Editing a nanobody against a DUF2442 domain-containing protein

The target is a DUF2442 domain-containing protein, modelled with this sequence: MNITERELVEAERNMARLRGDARAVSAHYDRRADRVLVRLSTGLELAFPPSMAEGLADASPADLNQIEVSPAGLGLHWPRLDADLYLPALLQGVFGSPSWMAA

The starting binder is a nanobody, numbered sequentially along its chain: QGQLVESGGGLVQPGGSLRLSCADAGSIRRGSLMAWYRQAPGKERELVARILNSSFIDYADFVKGRFTISRDNAKSTLYLQMNSLKPEDTAMYYCARRDLWDENGREYWGQGTRVTVSA

Predicted structure:
Amino acid sequence: MNITERELVEAERNMARLRGDARAVSAHYDRRADRVLVRLSTGLELAFPPSMAEGLADASPADLNQIEVSPAGLGLHWPRLDADLYLPALLQGVFGSPSWMAA
Amino acid sequence: QGQLVESGGGLVQPGGSLRLSCADAGSIRRGSLMAWYRQAPGKERELVARILNSSFIDYADFVKGRFTISRDNAKSTLYLQMNSLKPEDTAMYYCARRDLWDENGREYWGQGTRVTVSA
């Protein structure tokens, strides 16, 4: 049991490091699944419904379709919504202001 | 290119309040991620709060509703309202800016302002 505990702690540390290093490579909105999809530099993909994120929640599919990824891959911008998300925060489960997240 | 200057630190009793300011000679823009960090002696610098816009604000767990980050883009100023201060909040407080749309993602730092909370 203790050996598996040590291995689990090590795995958790490795995943935290990967999340800290991750950058967005591309992003798009999948209308059929109603998901924003962000391909990461780690090879993983982040997927979330727009309703989860402040600034996207009541947006039309047409407005959600236009997504810009910042040069360093840390920012996501929806020009038609004037909405911005910060990728490292998304990976930590933060999708809006404290009041948004409390709701 | 931008110079960050913090102010508003000082000595305060437990339970007291301080308002920190960070003036940025450059421009605070839509894509400017602004943050406050702190560093107590012998400890690593840690995030206190960060703000991208009114819809994206993040606080460290230890804040527990006591601090409020805000920004005024017209004045190129970042604020941290600190209430219910505790001795463990004693630290140097640093302002930071990262312009997410810059090619290099360069981070700029101020020199810090000292906050001391003691009886």

All structures and changes in binding described here are computed predictions, and none has been checked by measurement.

How would W101Y change the interaction with the target? It is predicted to weaken it. The binder's W101, in CDR3, lies against target E68, V69, S70, P71 and H77, and with tyrosine there the complex cannot be modelled reliably. The smaller ring probably covers this broad patch less well. The starting design remains the parent, meaning the best design so far, from which the next variant is made.

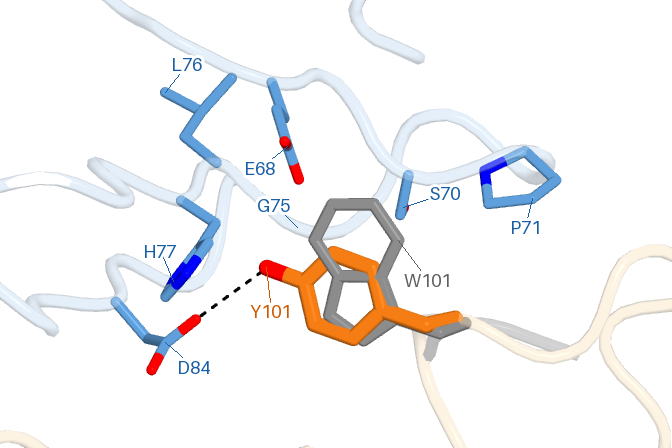
W101Y near target E68, S70, P71 and H77, with the old side chain in gray, the new one in orange and target residues in blue. Only one of the repeated predictions is pictured each time, with dashes for its possible hydrogen bonds; the text follows the consensus of the predictions, so the two can differ.

How is the favourability of binding affected by S54R? It is predicted to stay about the same. Serine at this CDR2 position only grazes target E54 and S97, and so does arginine. A positive charge near a glutamate apparently adds little when the two do not engage. The edit is not kept.

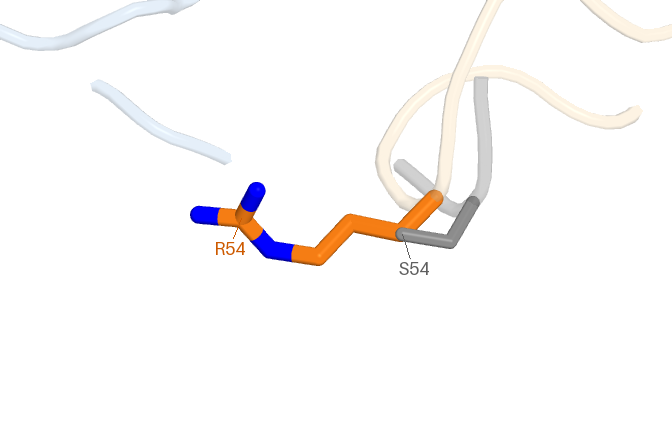
S54R, with no target residue close enough to be drawn.

After R50N+S55G+D102S+E103D, does the binder attach better than before? No, it is predicted to attach far less well. In the parent's CDR2, R50 rests on target Y86, while S55 touches target E54 and forms a backbone hydrogen bond with S97. In CDR3, E103 meets target P71, which D102 only brushes. The variant has no dependable bound structure, and the loss cannot be assigned to any one edit. The parent stays.

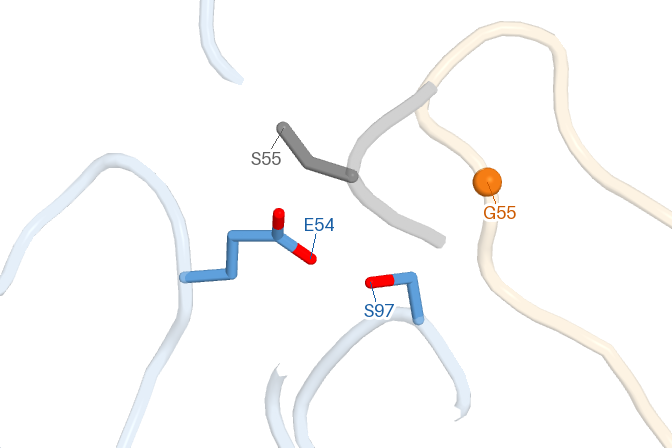
S55G beside target E54 and S97.

Can the L100K variant out-bind the parent? No, it falls far short in the prediction. L100 in CDR3 sits against target Y86, and its backbone forms a hydrogen bond to target S70. With lysine, the binder's placement becomes uncertain. A likely reason is that a charged group is costly to bury where leucine offers a nonpolar surface to the aromatic ring. Leucine is retained.

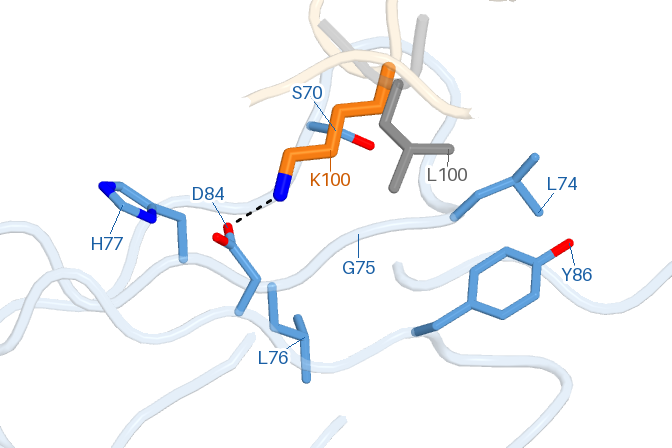
L100K among target S70, L74, H77, D84 and Y86.

What would R30S do to the interaction? It is expected to weaken it. R30 in CDR1 lies against target H77, hydrogen bonds to it and forms a salt bridge with target D84. Serine is probably too short to reach these polar partners, although the variant yields no trustworthy structure to show this. The parent keeps its arginine.

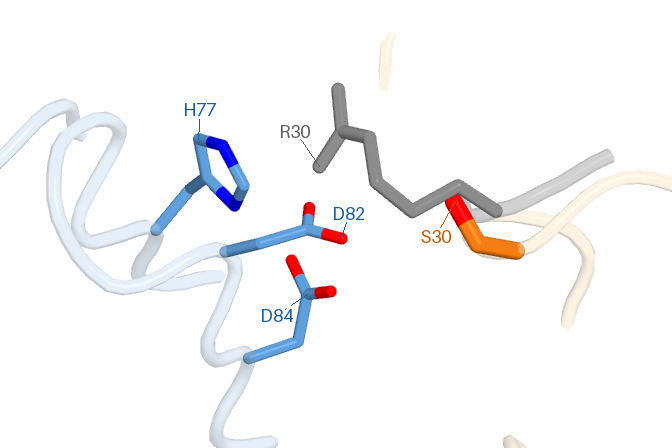
R30S near target H77, D82 and D84.

Does binding become more or less favourable with N53D? It becomes less favourable, by the calculation. N53 in CDR2 makes only glancing contact with target D84. Aspartate has nearly the same shape but brings a negative charge toward that carboxylate, so repulsion is a plausible cause. The new contacts cannot be established, and the edit is dropped.

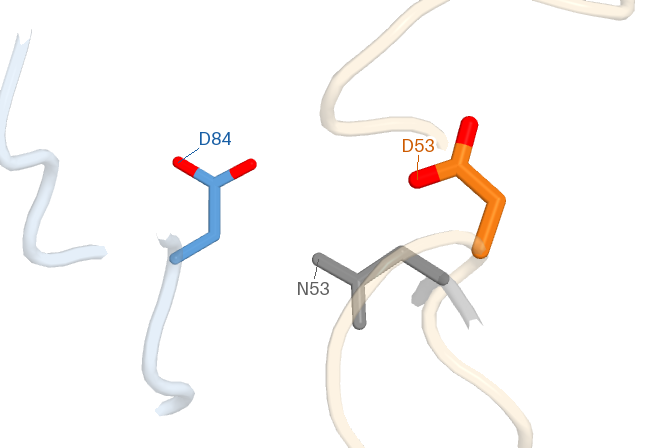
N53D beside target D84.

Does the binder hold the target better after L52F? Yes, it is predicted to hold it better. Leucine at this CDR2 position contacts target D84, whereas phenylalanine extends along the strand over D84, L85 and Y86. The backbone hydrogen bond from binder L100 to target S70 disappears, but the broader packing of the ring seems to outweigh that loss here. This variant becomes the parent.

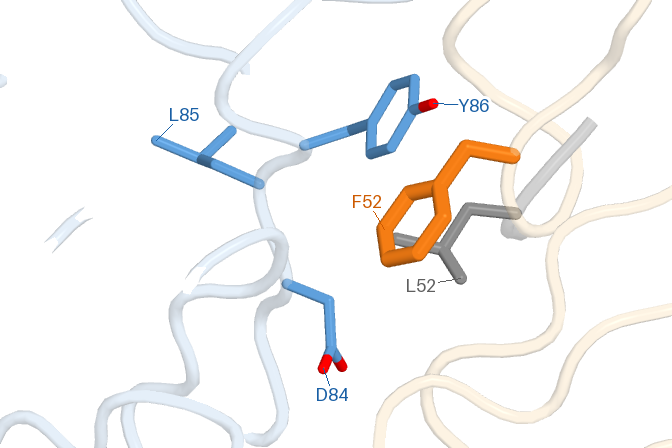
L52F alongside target D84, L85 and Y86.

Can R30T+S55Y+W101V bind more tightly than the parent? No, its computed binding is far weaker. The edits replace the arginine that meets target H77 and D84, the serine next to target S97, and the tryptophan spanning target E68 to P71 and H77. No reliable complex emerges. Shrinking positions 30 and 101 has already proved costly in single edits, so both are suspects, though the bulky tyrosine may also contribute. None is kept.

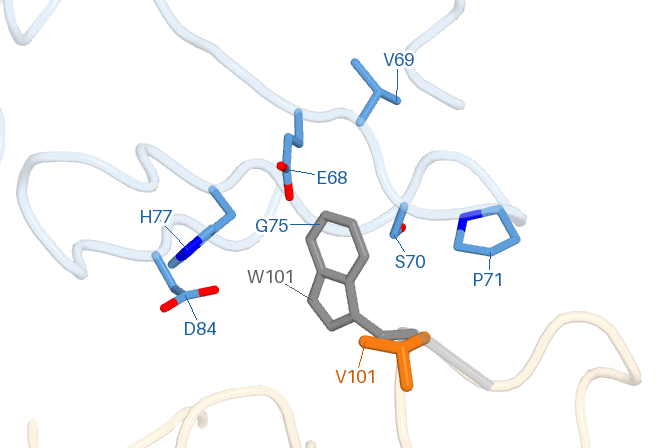
W101V, laid onto the earlier design's pose, near target E68, V69, S70, P71 and H77.

How would F56D alter the interaction? It is predicted to weaken it greatly. F56 in CDR2 nestles among target L85, Y86, A89, V94, F95 and G96, a largely hydrophobic surface. Aspartate scarcely reaches Y86, A89 and V94, and binder I57 also loses its contact with target P98. A small charged group appears unable to replace the ring on this surface, so F56 stays.

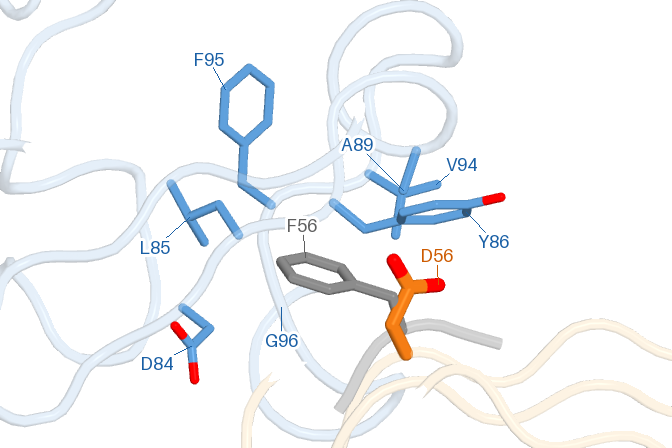
F56D among target L85, Y86, A89, V94 and F95.

What happens to the favourability of binding with R30H+S55G+D99S+G105L? It goes up in the prediction. H30 hydrogen bonds to target D82 in place of the arginine's contacts with H77 and D84. In CDR3, L105 reaches target A72, where glycine had no lasting contact, while position 99 has no stable partner before or after.

There are losses too: G55 gives up the backbone bond to target S97, and binder F56 slips away from target L85, F95 and G96. The new nonpolar contact and hydrogen bond may compensate, but no edit can be credited alone. All four pass into the new parent.

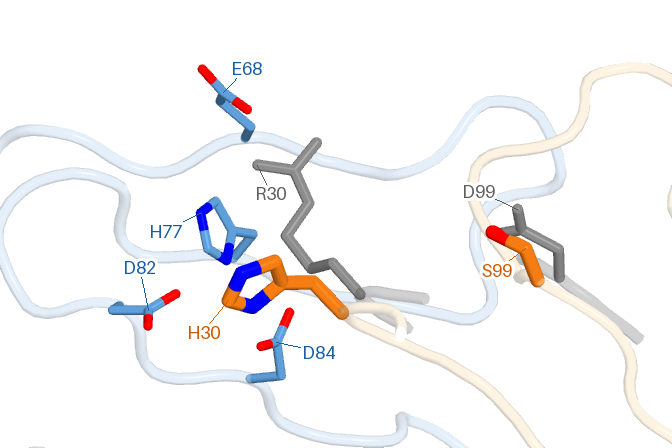
R30H and D99S, with target E68, H77, D82 and D84.

After G31D+S54T+L100I, is the binder more firmly attached? No, its modelled attachment is far poorer. In the parent, G31 of CDR1 skims target D84, S54 now makes the backbone bond to target S97, and L100 lies against target L74 and Y86. The variant cannot be placed with confidence. D31 might repel target D84, and the beta-branched threonine and isoleucine might fit awkwardly, but these effects are not separated. The parent is unchanged.

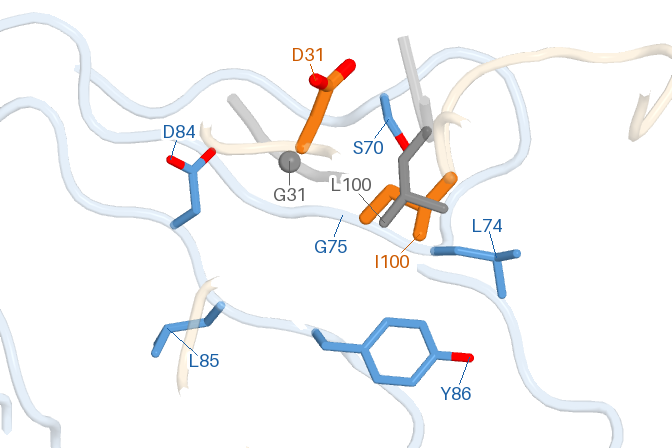
L100I and G31D, laid onto the earlier design's pose, near target L74, D84 and Y86.

Can the S54G+F56T+L100D+W101Y variant outdo the parent? No, it is predicted to bind far more weakly. Besides changing the serine bonded to target S97, it replaces F56, L100 and W101, which cover the target around V94, Y86 and P71 respectively. Its bound arrangement is unresolved. Losing so much hydrophobic surface at once is a likely cause, in keeping with the single edits at those positions. The variant is set aside.

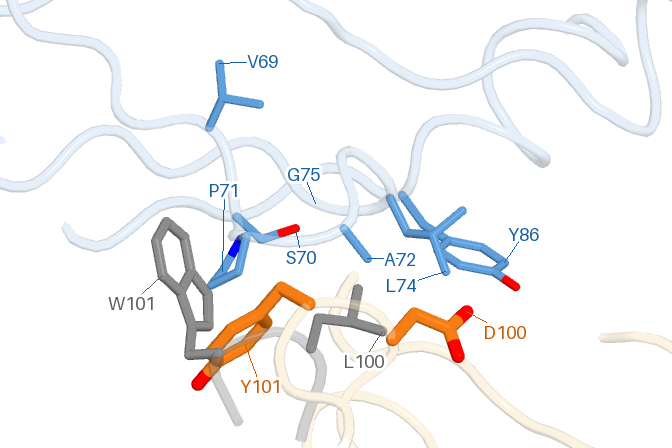
W101Y and L100D, laid onto the earlier design's pose, near target S70, P71, L74 and Y86.

How would H30W+F56L+L100I change the interaction? It would weaken it sharply, according to the prediction. The parent's H30 bonds to target D82, F56 touches target Y86, A89, Q92 and V94, and L100 meets target L74 and Y86. The variant gives no clear picture of its contacts. Positions 56 and 100 remain hydrophobic, which hints that shape matters as well, but the large tryptophan at 30 could equally be responsible. The edits are discarded.

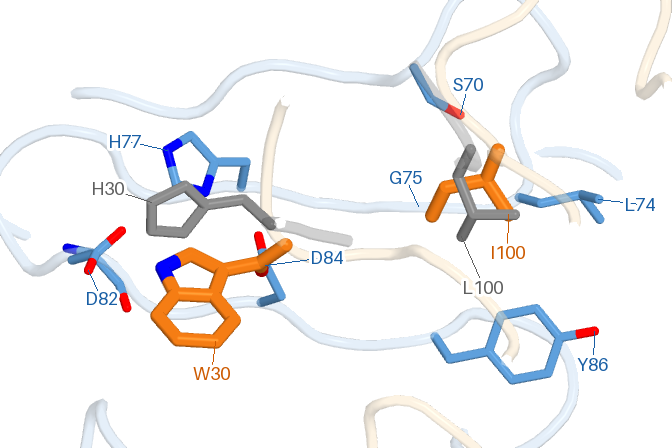
H30W and L100I, with target L74, H77, D82, D84 and Y86.

How does the favourability of binding respond to L33S+S54T+E103S? It is computed to fall steeply. L33 in CDR1 leans on target Y86, and serine loses that contact. T54 keeps the backbone bond to target S97 and picks up D84 and L85, just as binder F52 loses them. S103 still touches target P71. Poorer packing along the target strand from D84 to Y86 may explain the fall, though no edit is isolated. The parent stands.

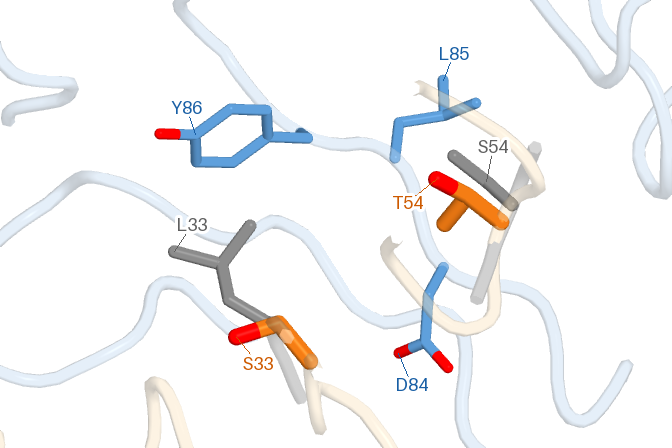
S54T and L33S near target D84, L85 and Y86.

With F52L+S54K+G55S, does the binder attach better than before? Yes, it is predicted to attach better, in a shifted position. The restored S55 hydrogen bonds to target E54, rests against E54 and G96, and pairs its backbone with S97, where glycine made only faint contact. K54 gives up the backbone bond and lightly touches target E54 and S97. L52 keeps only target Y86 from the phenylalanine's contacts.

Elsewhere, binder N53 gains a hydrogen bond to the backbone of target D84, and F56 gains target L85 and L90 while losing V94. The benefit may come from CDR2 settling differently as a whole, which would explain why an earlier gain, L52F, can be undone in this company. This variant is the new parent.

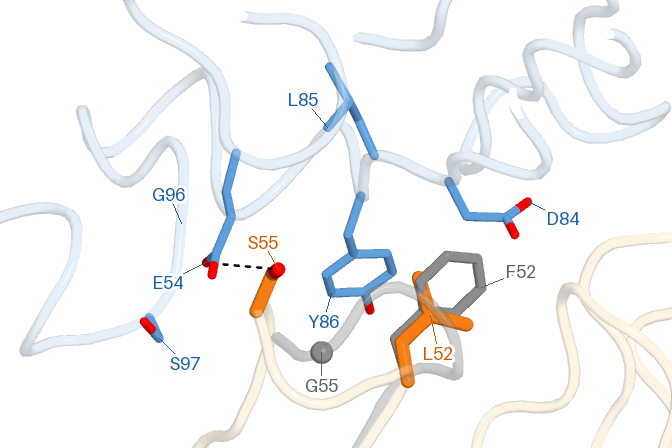
F52L and G55S, with the old binder laid onto the new pose, near target E54, D84, Y86 and S97.

Can the L33W variant out-bind the parent? Yes, the prediction is that it can. Both side chains contact target Y86, but tryptophan offers a broader, aromatic face that plausibly suits the tyrosine ring better. Its neighbours adjust: binder L52 leaves Y86, and F56 regains target V94 while losing L90 and F95. L33W is carried forward.

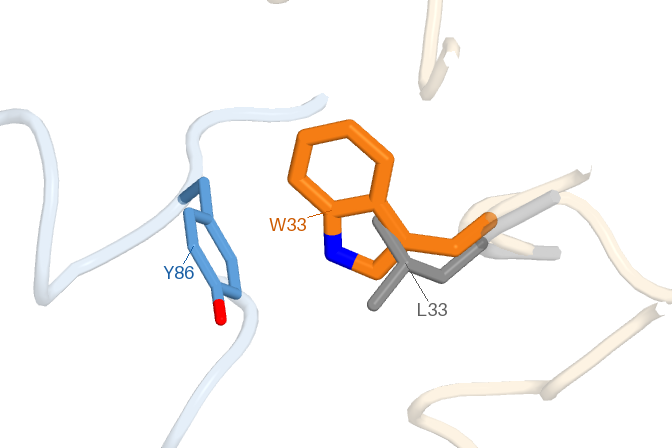
L33W beside target Y86.

What would R50M do to the interaction with the target? It is predicted to weaken it greatly. R50 in CDR2 only brushes target Y86 in this parent, and methionine makes no persistent contact. So small a change in contacts does not explain so large a loss. Arginine might support the binder's own loops or complement the target's acidic residues from a distance. It is retained.

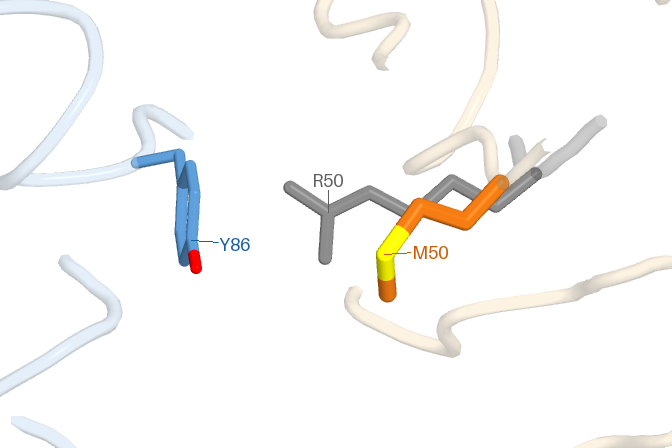
R50M near target Y86.

How is the favourability of binding affected by L100G? It drops a long way in the calculation. Glycine removes the side chain that lies against target L74 and Y86, and no convincing complex is found. It probably leaves a gap and loosens CDR3. Together with L100K, this suggests that the site needs a well-fitting nonpolar side chain. The parent keeps L100.

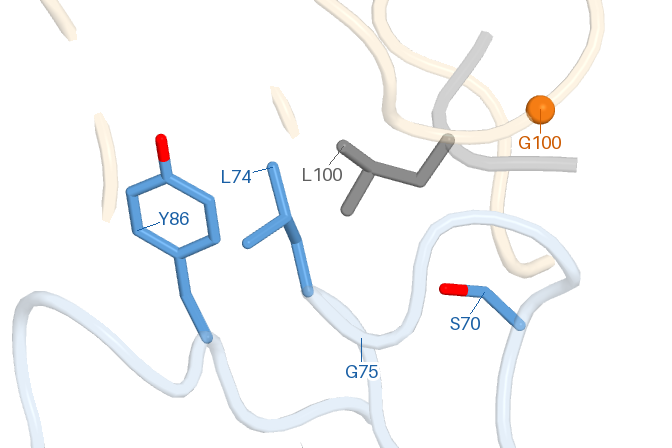
L100G among target S70, L74, G75 and Y86.

After H30R+W33L+K54E+R98Q, does the binder grip the target better? No, its predicted grip is far weaker. In this parent, H30 hydrogen bonds to target H77 and D84, and R30 keeps both partners. L33 still touches target Y86, and position 98 in CDR3 has no stable contact either way. Binder K54, however, now forms a salt bridge with target E54, which the change to glutamate removes.

That charge reversal and the loss of W33 are plausible causes, though neither is tested alone here. Renewed contacts of binder L52 with target Y86 and binder F56 with target F95 do not rescue the variant, and the parent stays.

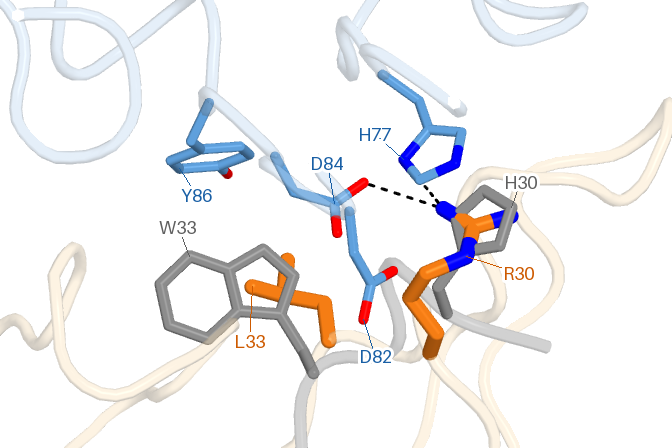
H30R and W33L, with target H77, D82, D84 and Y86.

The best design overall carries R30H+L33W+S54K+D99S+G105L relative to the start, with positions 52 and 55 back at their original residues. It is predicted to bind far better than the starting nanobody, and its interface is modelled with confidence.

Its sequence is: QGQLVESGGGLVQPGGSLRLSCADAGSIRHGSWMAWYRQAPGKERELVARILNKSFIDYADFVKGRFTISRDNAKSTLYLQMNSLKPEDTAMYYCARRSLWDENLREYWGQGTRVTVSA

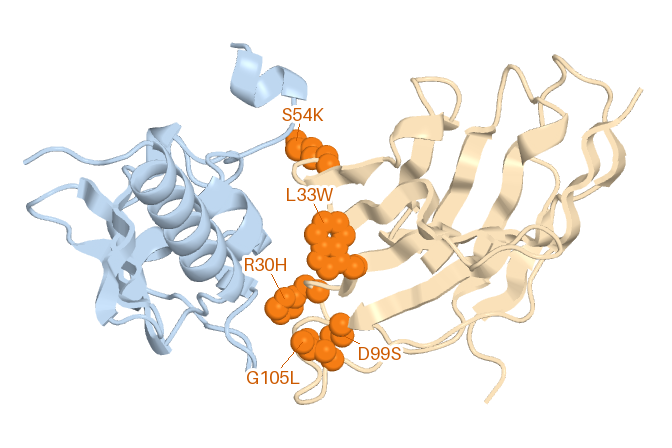
The whole final complex, with the target in pale blue, the binder in pale orange and the side chains that differ from the start as orange spheres.

Against this target, the predictions favour a core of large hydrophobic side chains. The binder's W101 covers the target loop from E68 to P71 along with H77, L100 fits against target L74 and Y86, and F56 covers target L85, Y86, A89 and V94. Every variant that replaces one of these fares worse. Target Y86 is the shared centre, and tryptophan is preferred to leucine beside it at binder position 33. The binder's E103 and L105 extend the interface to target P71, A72 and L74, although their separate worth is untested.

Around that core, the predictions favour polar partners for the target's acidic residues. The binder's H30 hydrogen bonds to target H77 and D84, neutral N53 bonds to the backbone of D84, and K54 and S55 engage target E54, with S55 also pairing with the backbone of target S97. These gains come from grouped edits and seem to depend on their setting, since arginine alone at 54 changes little. R50 is worth keeping despite its slight contact.

The changes to avoid, by these predictions, are shrinking the binder's aromatic anchors, putting lysine or glycine at 100, shortening position 30 to serine, and adding negative charge to CDR2 at 53, 56 and probably 54.